Side-chain changes in a minibinder against a HigA antidote protein

A phenylalanine, the only aromatic residue at the binding site, sits on a target helix just beyond a cluster of glutamates. The target is a bacterial addiction module antidote protein of the HigA family, and the binder is a helical miniprotein of 67 residues. All structures and binding outcomes here are computational estimates, and none has been measured.

Target sequence: MTSKSSIIIRRKTMPKRVGEPIHPGEILAEELEFMGINGVELATKIDVPKNRIYQIVNGERSITADTALRLGKFFGTGPRIWLKLQIAYDLDVASKQMGNVLNDIFTYEHQLT

Starting binder: MTLEEWKEFAKEQFAAYNGPNESPALYQVFGNILMLALLDPEKGIIKKEDARELIKFMRQLIIERLQ

Modelled complex:
Amino acid sequence: MTSKSSIIIRRKTMPKRVGEPIHPGEILAEELEFMGINGVELATKIDVPKNRIYQIVNGERSITADTALRLGKFFGTGPRIWLKLQIAYDLDVASKQMGNVLNDIFTYEHQLT
Amino acid sequence: MTLEEWKEFAKEQFAAYNGPNESPALYQVFGNILMLALLDPEKGIIKKEDARELIKFMRQLIIERLQ
């Protein structure tokens, strides 16, 4: 029986992200595989500690602007794609964690008549 | 959108692109498409497996364009 579930009509609230979050480190790992280089080699080439690359690839560390600039130069992608991926990940994670918290925040409107 | 619809969308976006034919510029097109796929609920948020395939597909489009 079914009527109880219909009382919670919050499906029109802010759309929840569907699907598993994709950390930018997963994309970095795919680029490394495509180019045939490992994380140690990348770290050497862009002059960062090996552990930074390891942590990013494993989803344990965010891509900062500094790292994005280094990756962008090395891969020839420019920095923005790396930061965009990080933003998408951060929003996805935060959105799933927040649930319905945003429903109590109303968009500002000047015209109410 | 299905993965195949995302691939067609990507092909259309790269075909319409008329800026510099250089890797950083093409990766901005790539990034814009990926942001829509990951964040735009109106188009249906892509799931992880399909996102990986879309990424591979778009990388190939860039490679072919740069040849």

The binder's second helix lies along the target from Gly76 to Leu91, while its third faces the target's Glu26, Ile27, Glu30, Glu31 and Phe34. Every mutation is in the binder, and each mutant is compared with the parent sequence, meaning the best design so far.

Ile55 to Tyr, in the third helix, ranks far better. Isoleucine rests against the target's Ile27; tyrosine keeps that contact and also reaches Glu31, lying against it and forming a hydrogen bond. A ring tipped with a hydroxyl seems well suited to this boundary between nonpolar and acidic surface. The binder's Lys56 and Arg59 also gain contact with the target's Glu30. Tyr55 joins the parent sequence.

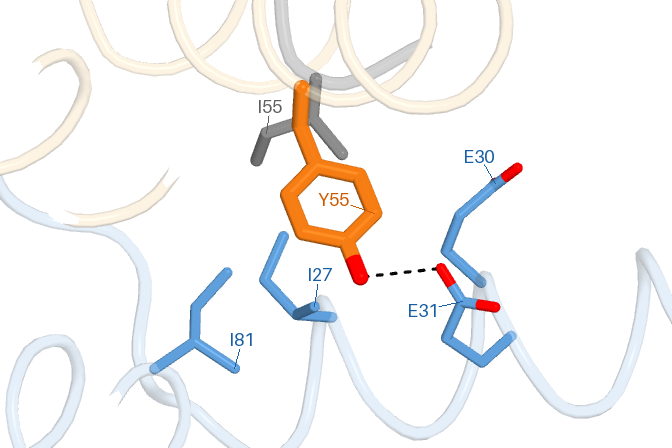
Ile55 to Tyr, with the old side chain in gray, the new one in orange and the target's Ile27, Glu30, Glu31 and Ile81 in blue. Dashes in these pictures mark polar contacts in a single prediction; the discussion ignores those that don't recur across predictions.

Tyr27 to Thr, in the second helix, ranks far worse. The tyrosine leans on the target's Thr77 and Ile81, which a short threonine probably cannot cover. The mutant cannot be placed reliably on the target, so its own contacts are unknown.

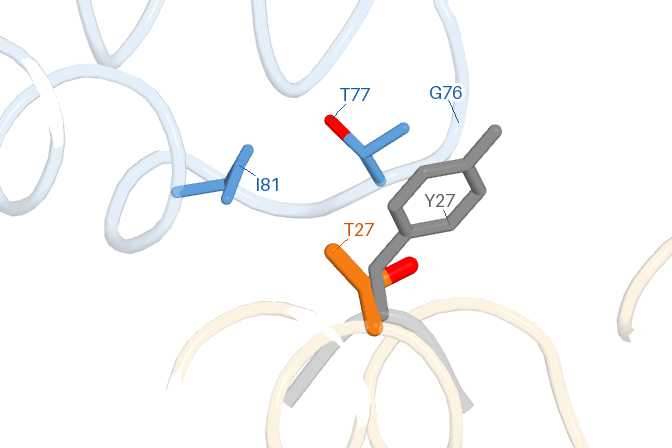
Tyr27 to Thr, beside the target's Gly76, Thr77 and Ile81.

Combining Asn32 to Gln in the second helix with Arg59 to His in the third gives a mutant that ranks far worse. In the parent sequence, Asn32 hydrogen-bonds to the target's Lys84, while Arg59 forms salt bridges with the target's Glu30 and Glu31 and touches Phe34. No dependable arrangement emerges for the mutant, and this comparison cannot apportion the blame.

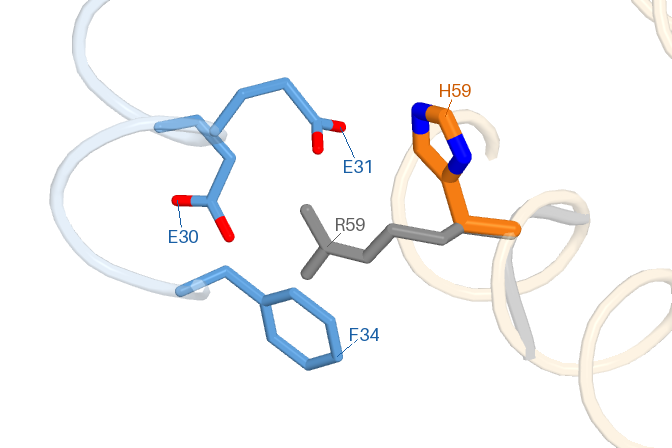
Arg59 to His, overlaid on the earlier design's pose, with the target's Glu30, Glu31 and Phe34.

Leu34 to Trp, in the second helix, ranks about the same. The larger ring keeps leucine's contact with the target's Leu85 and extends to Ile22, but the added contact brings no clear benefit. Leu34 stays.

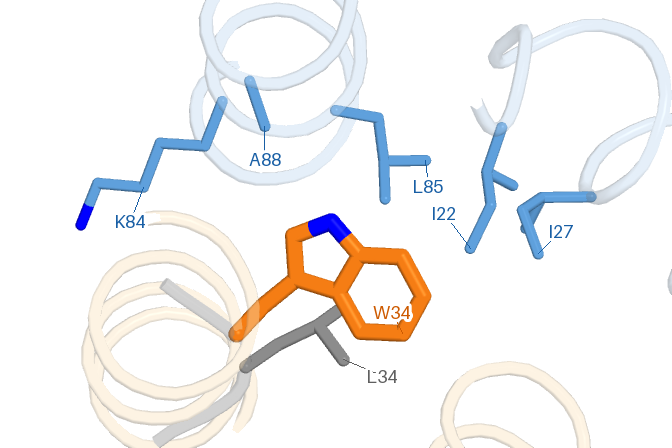
Leu34 to Trp, among the target's Ile22, Ile27, Lys84, Leu85 and Ala88.

With Tyr55 to Arg, the design ranks far worse. Arginine still touches the target's Ile27 and makes a salt bridge with Glu30, but it gives up Glu31, and the binder's Lys56 and Arg59 lose their hold on Glu30. The new charge may simply compete with its neighbors while sacrificing the fit of the ring.

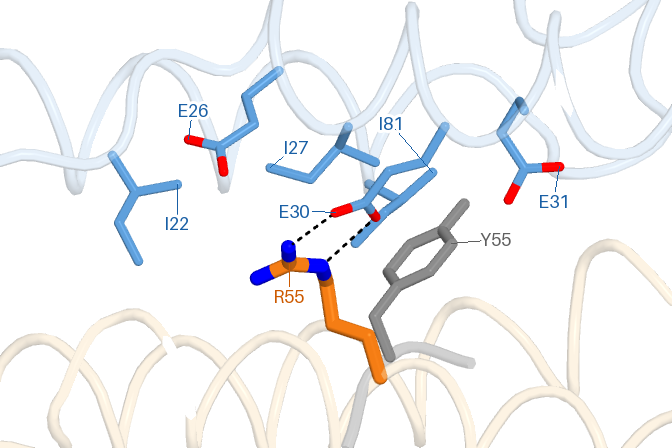
Tyr55 to Arg, near the target's Ile27, Glu30 and Glu31.

Arg52 to Lys, in the third helix, ranks better. Both side chains form a salt bridge with the target's Glu26, but lysine also settles against that residue, perhaps because its smaller charged tip is easier to accommodate. Lys52 is carried forward.

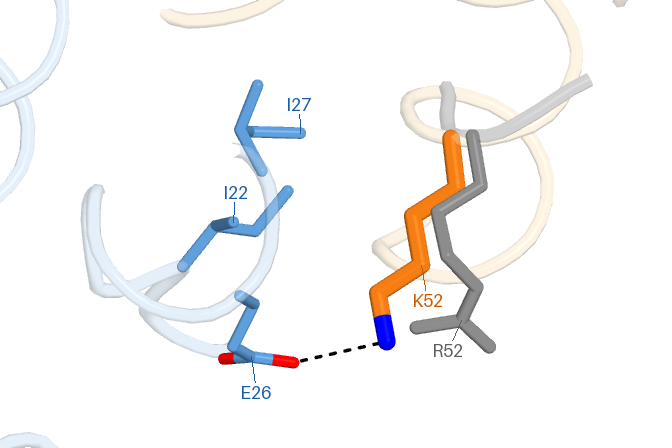
Arg52 to Lys, with the target's Ile22, Glu26 and Ile27.

Arg59 to Glu ranks far worse. It removes the positive partner of the target's Glu30 and Glu31 and puts another negative charge beside them. Repulsion is a likely contributor, though the modelled complex is too uncertain to show it.

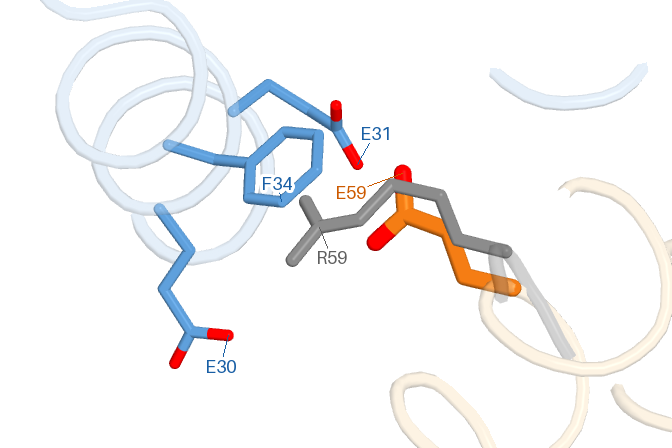
Arg59 to Glu, with the target's Glu30, Glu31 and Phe34.

Ile45 to Leu, in the loop between the second and third helices, leaves the ranking essentially unchanged. Isoleucine touches the target's Lys16 and Arg17, whereas its differently branched isomer keeps only Arg17.

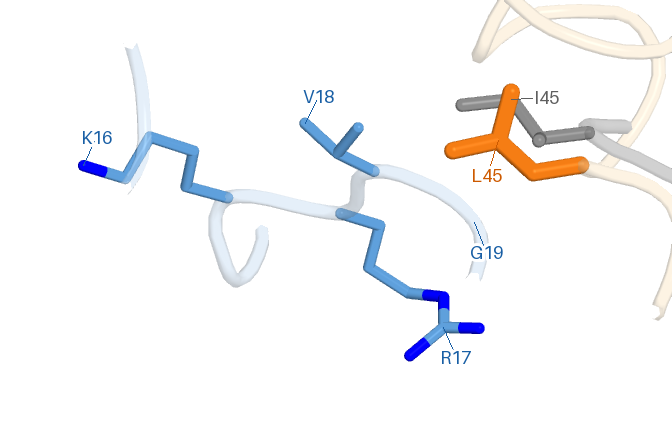
Ile45 to Leu, alongside the target's Lys16, Arg17, Val18 and Gly19.

Ile45 to Val ranks about level with the parent sequence. The shorter side chain also keeps the target's Arg17 and lets go of Lys16, suggesting that the Lys16 contact matters little. Ile45 remains.

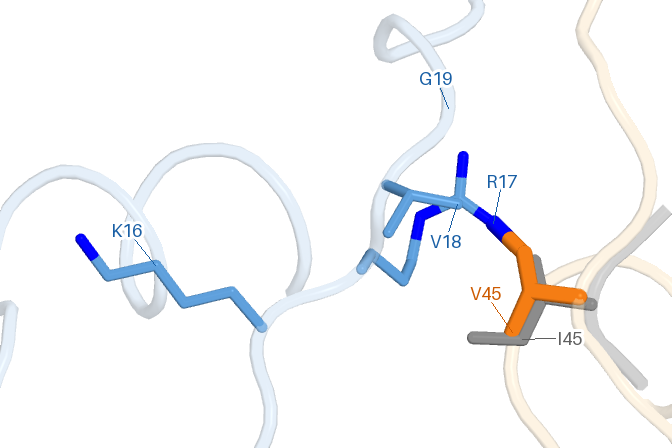
Ile45 to Val, alongside the target's Lys16, Arg17, Val18 and Gly19.

Met35 to Glu, in the second helix, makes little difference to the ranking. Methionine lies against the target's Lys84, and glutamate replaces that packing with a salt bridge. Charged groups pay a price for shedding water, which may make this an even trade. Met35 is kept.

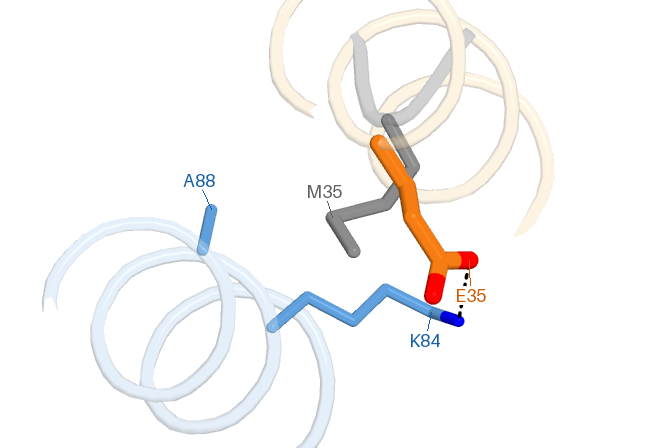
Met35 to Glu, near the target's Lys84 and Ala88.

Lys56 to His, in the third helix, ranks worse. Histidine keeps lysine's contact with the target's Glu30 and adds a hydrogen bond, but Glu30 now pairs with the binder's Lys52 instead of Arg59. That exchange, or the loss of positive charge beside an acidic patch, may outweigh the new bond.

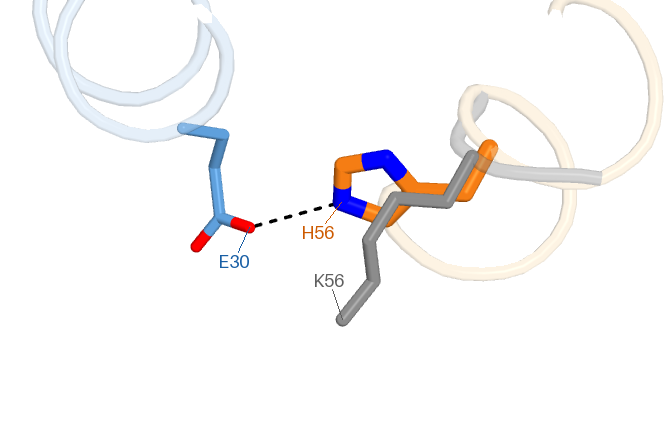
Lys56 to His, with the target's Glu30.

The mutant carrying Gln28 to Asp, in the second helix, ranks better. Glutamine only grazes the target's Arg80 and Lys84, whereas aspartate forms a salt bridge with Arg80, and the binder's Met35 gains contact with the target's Ile87. A short polar side chain appears to suit this basic patch. Asp28 enters the parent sequence.

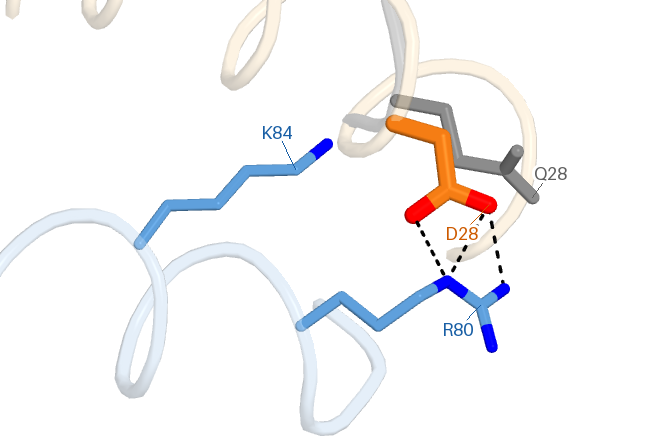
Gln28 to Asp, with the target's Arg80 and Lys84.

Arg59 to Ala ranks far worse, and the binder's position on the target becomes uncertain. A methyl group offers neither arginine's charge for the target's Glu30 and Glu31 nor its reach toward Phe34. Since alanine adds no repulsion, losing the arginine seems damaging in itself.

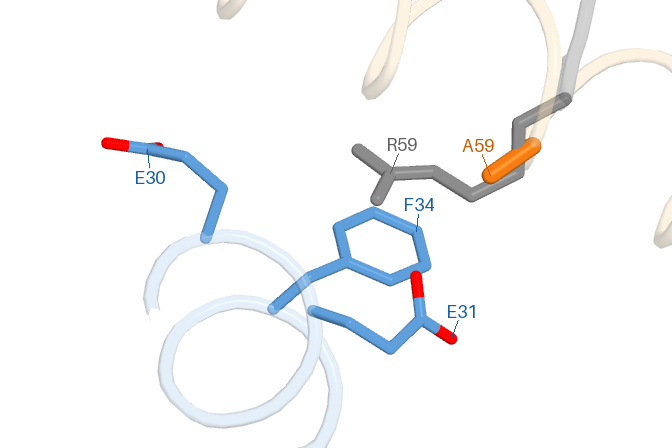
Arg59 to Ala, with the target's Glu30, Glu31 and Phe34.

Together, Phe30 to Val in the second helix and Asp40 to Asn in the following loop rank better. Valine retains phenylalanine's contact with the target's Ile81, and neither loop residue touches the target consistently. The binder's Tyr55 now reaches Ile81 as Tyr27 leaves it, and Lys52 loses its packing against the target's Glu26 while keeping the salt bridge. The smaller valine may permit useful repacking, but neither mutation is tested alone, so the credit cannot be assigned. Both are carried forward.

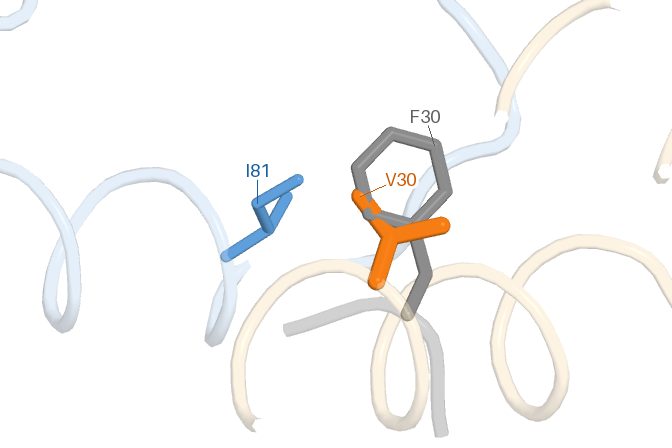
Phe30 to Val, with the target's Ile81.

On its own, Arg59 to His ranks far worse. Histidine still meets the target's Phe34, but it is shorter and mostly uncharged, and the salt bridges to Glu30 and Glu31 disappear as neighboring contacts shift. Touching Phe34 is apparently not enough. This mutation could account for the earlier double mutant's decline, leaving the effect of Asn32 to Gln unresolved.

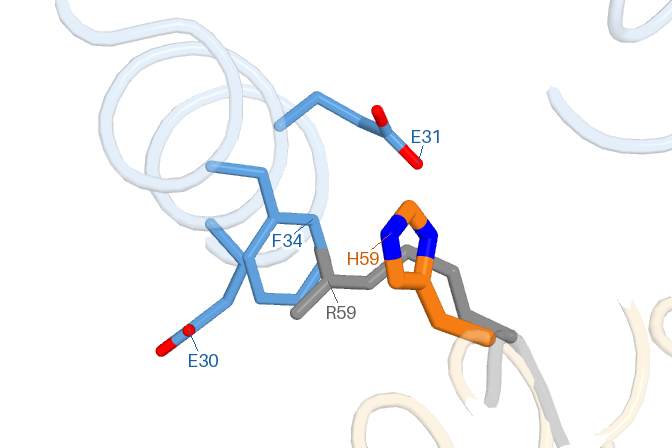
Arg59 to His, with the target's Glu30, Glu31 and Phe34.

Ile45 to Met ranks much like the parent sequence. Methionine keeps the contact with the target's Arg17 and extends to Pro15, and the binder's Ile46 gains a backbone hydrogen bond to Arg17. These additions seem to count for little, and the mutation is not kept.

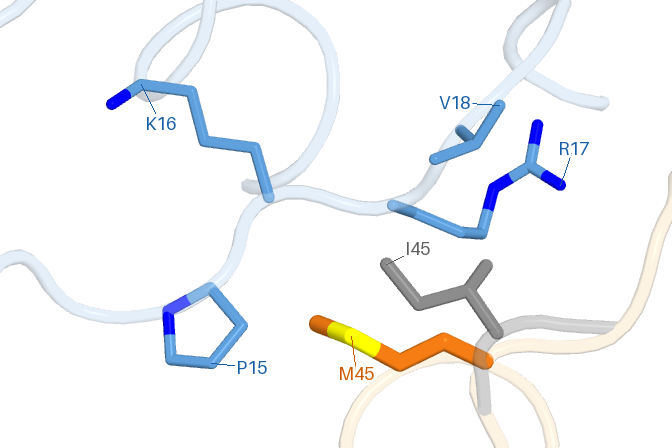
Ile45 to Met, beside the target's Pro15, Lys16, Arg17 and Val18.

After Asp28 to Asn, the ranking holds about steady. Asparagine trades the salt bridge with the target's Arg80 for packing, keeps a backbone hydrogen bond to Lys84 and adds further hydrogen bonding to that lysine. Aspartate's advantage over glutamine may therefore owe more to length than to charge. Asp28 stays.

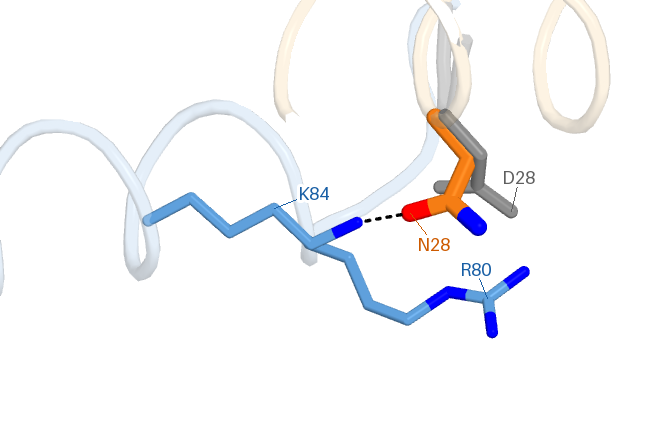
Asp28 to Asn, with the target's Arg80 and Lys84.

Ala15 to Glu in the first helix, paired with Ile45 to Leu, ranks about the same. Binder position 15 makes no lasting contact in either form. Leucine touches the target's Arg17 as isoleucine does, and the backbone hydrogen bond from the binder's Ile46 appears again without clear benefit. Neither mutation is kept.

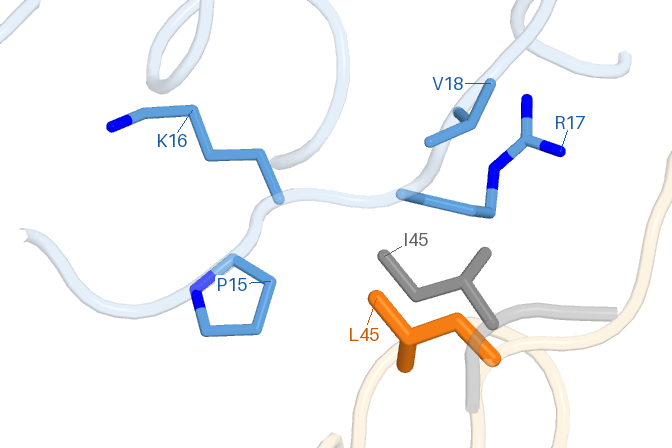
Ile45 to Leu, beside the target's Pro15, Lys16, Arg17 and Val18.

The best design overall carries Gln28 to Asp, Phe30 to Val, Asp40 to Asn, Arg52 to Lys and Ile55 to Tyr. It ranks far better than the starting binder, and its interface is predicted with confidence.

Final binder: MTLEEWKEFAKEQFAAYNGPNESPALYDVVGNILMLALLNPEKGIIKKEDAKELYKFMRQLIIERLQ

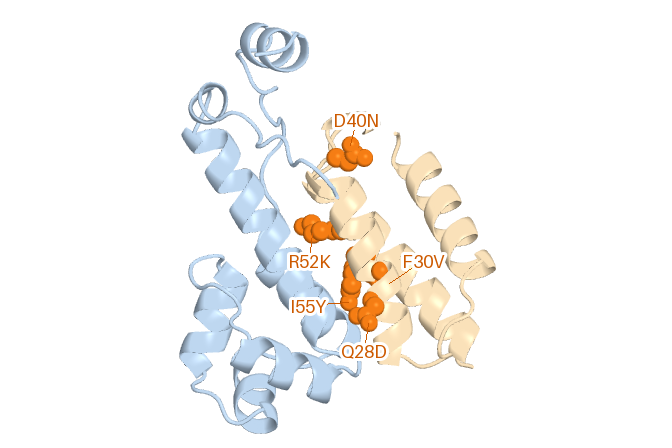
The whole final complex, with the target in pale blue, the binder in pale orange and side chains that differ from the start as orange spheres.

Against this target, the predictions favor a positively charged third helix facing the glutamate cluster: Lys52 toward the target's Glu26, Lys56 toward Glu30 and, above all, Arg59 spanning Glu30, Glu31 and Phe34. They also favor tyrosine at binder position 55, joining the target's Ile27 and Glu31, and at position 27, over the target's Thr77. Binder position 28 does best with a short polar residue, Asp or Asn, beside the target's Arg80 and Lys84.

Nonpolar binder residues cover the target's Ile81, Leu85 and Ala88, with Val30 favored in company with Asn40, while binder positions 34, 35 and 45 tolerate the substitutions tried. The predictions argue against replacing the binder's Arg59, shrinking Tyr27, or putting arginine at 55 or histidine at 56, where a new bond to the target's Glu30 comes at the expense of its pairing with Arg59.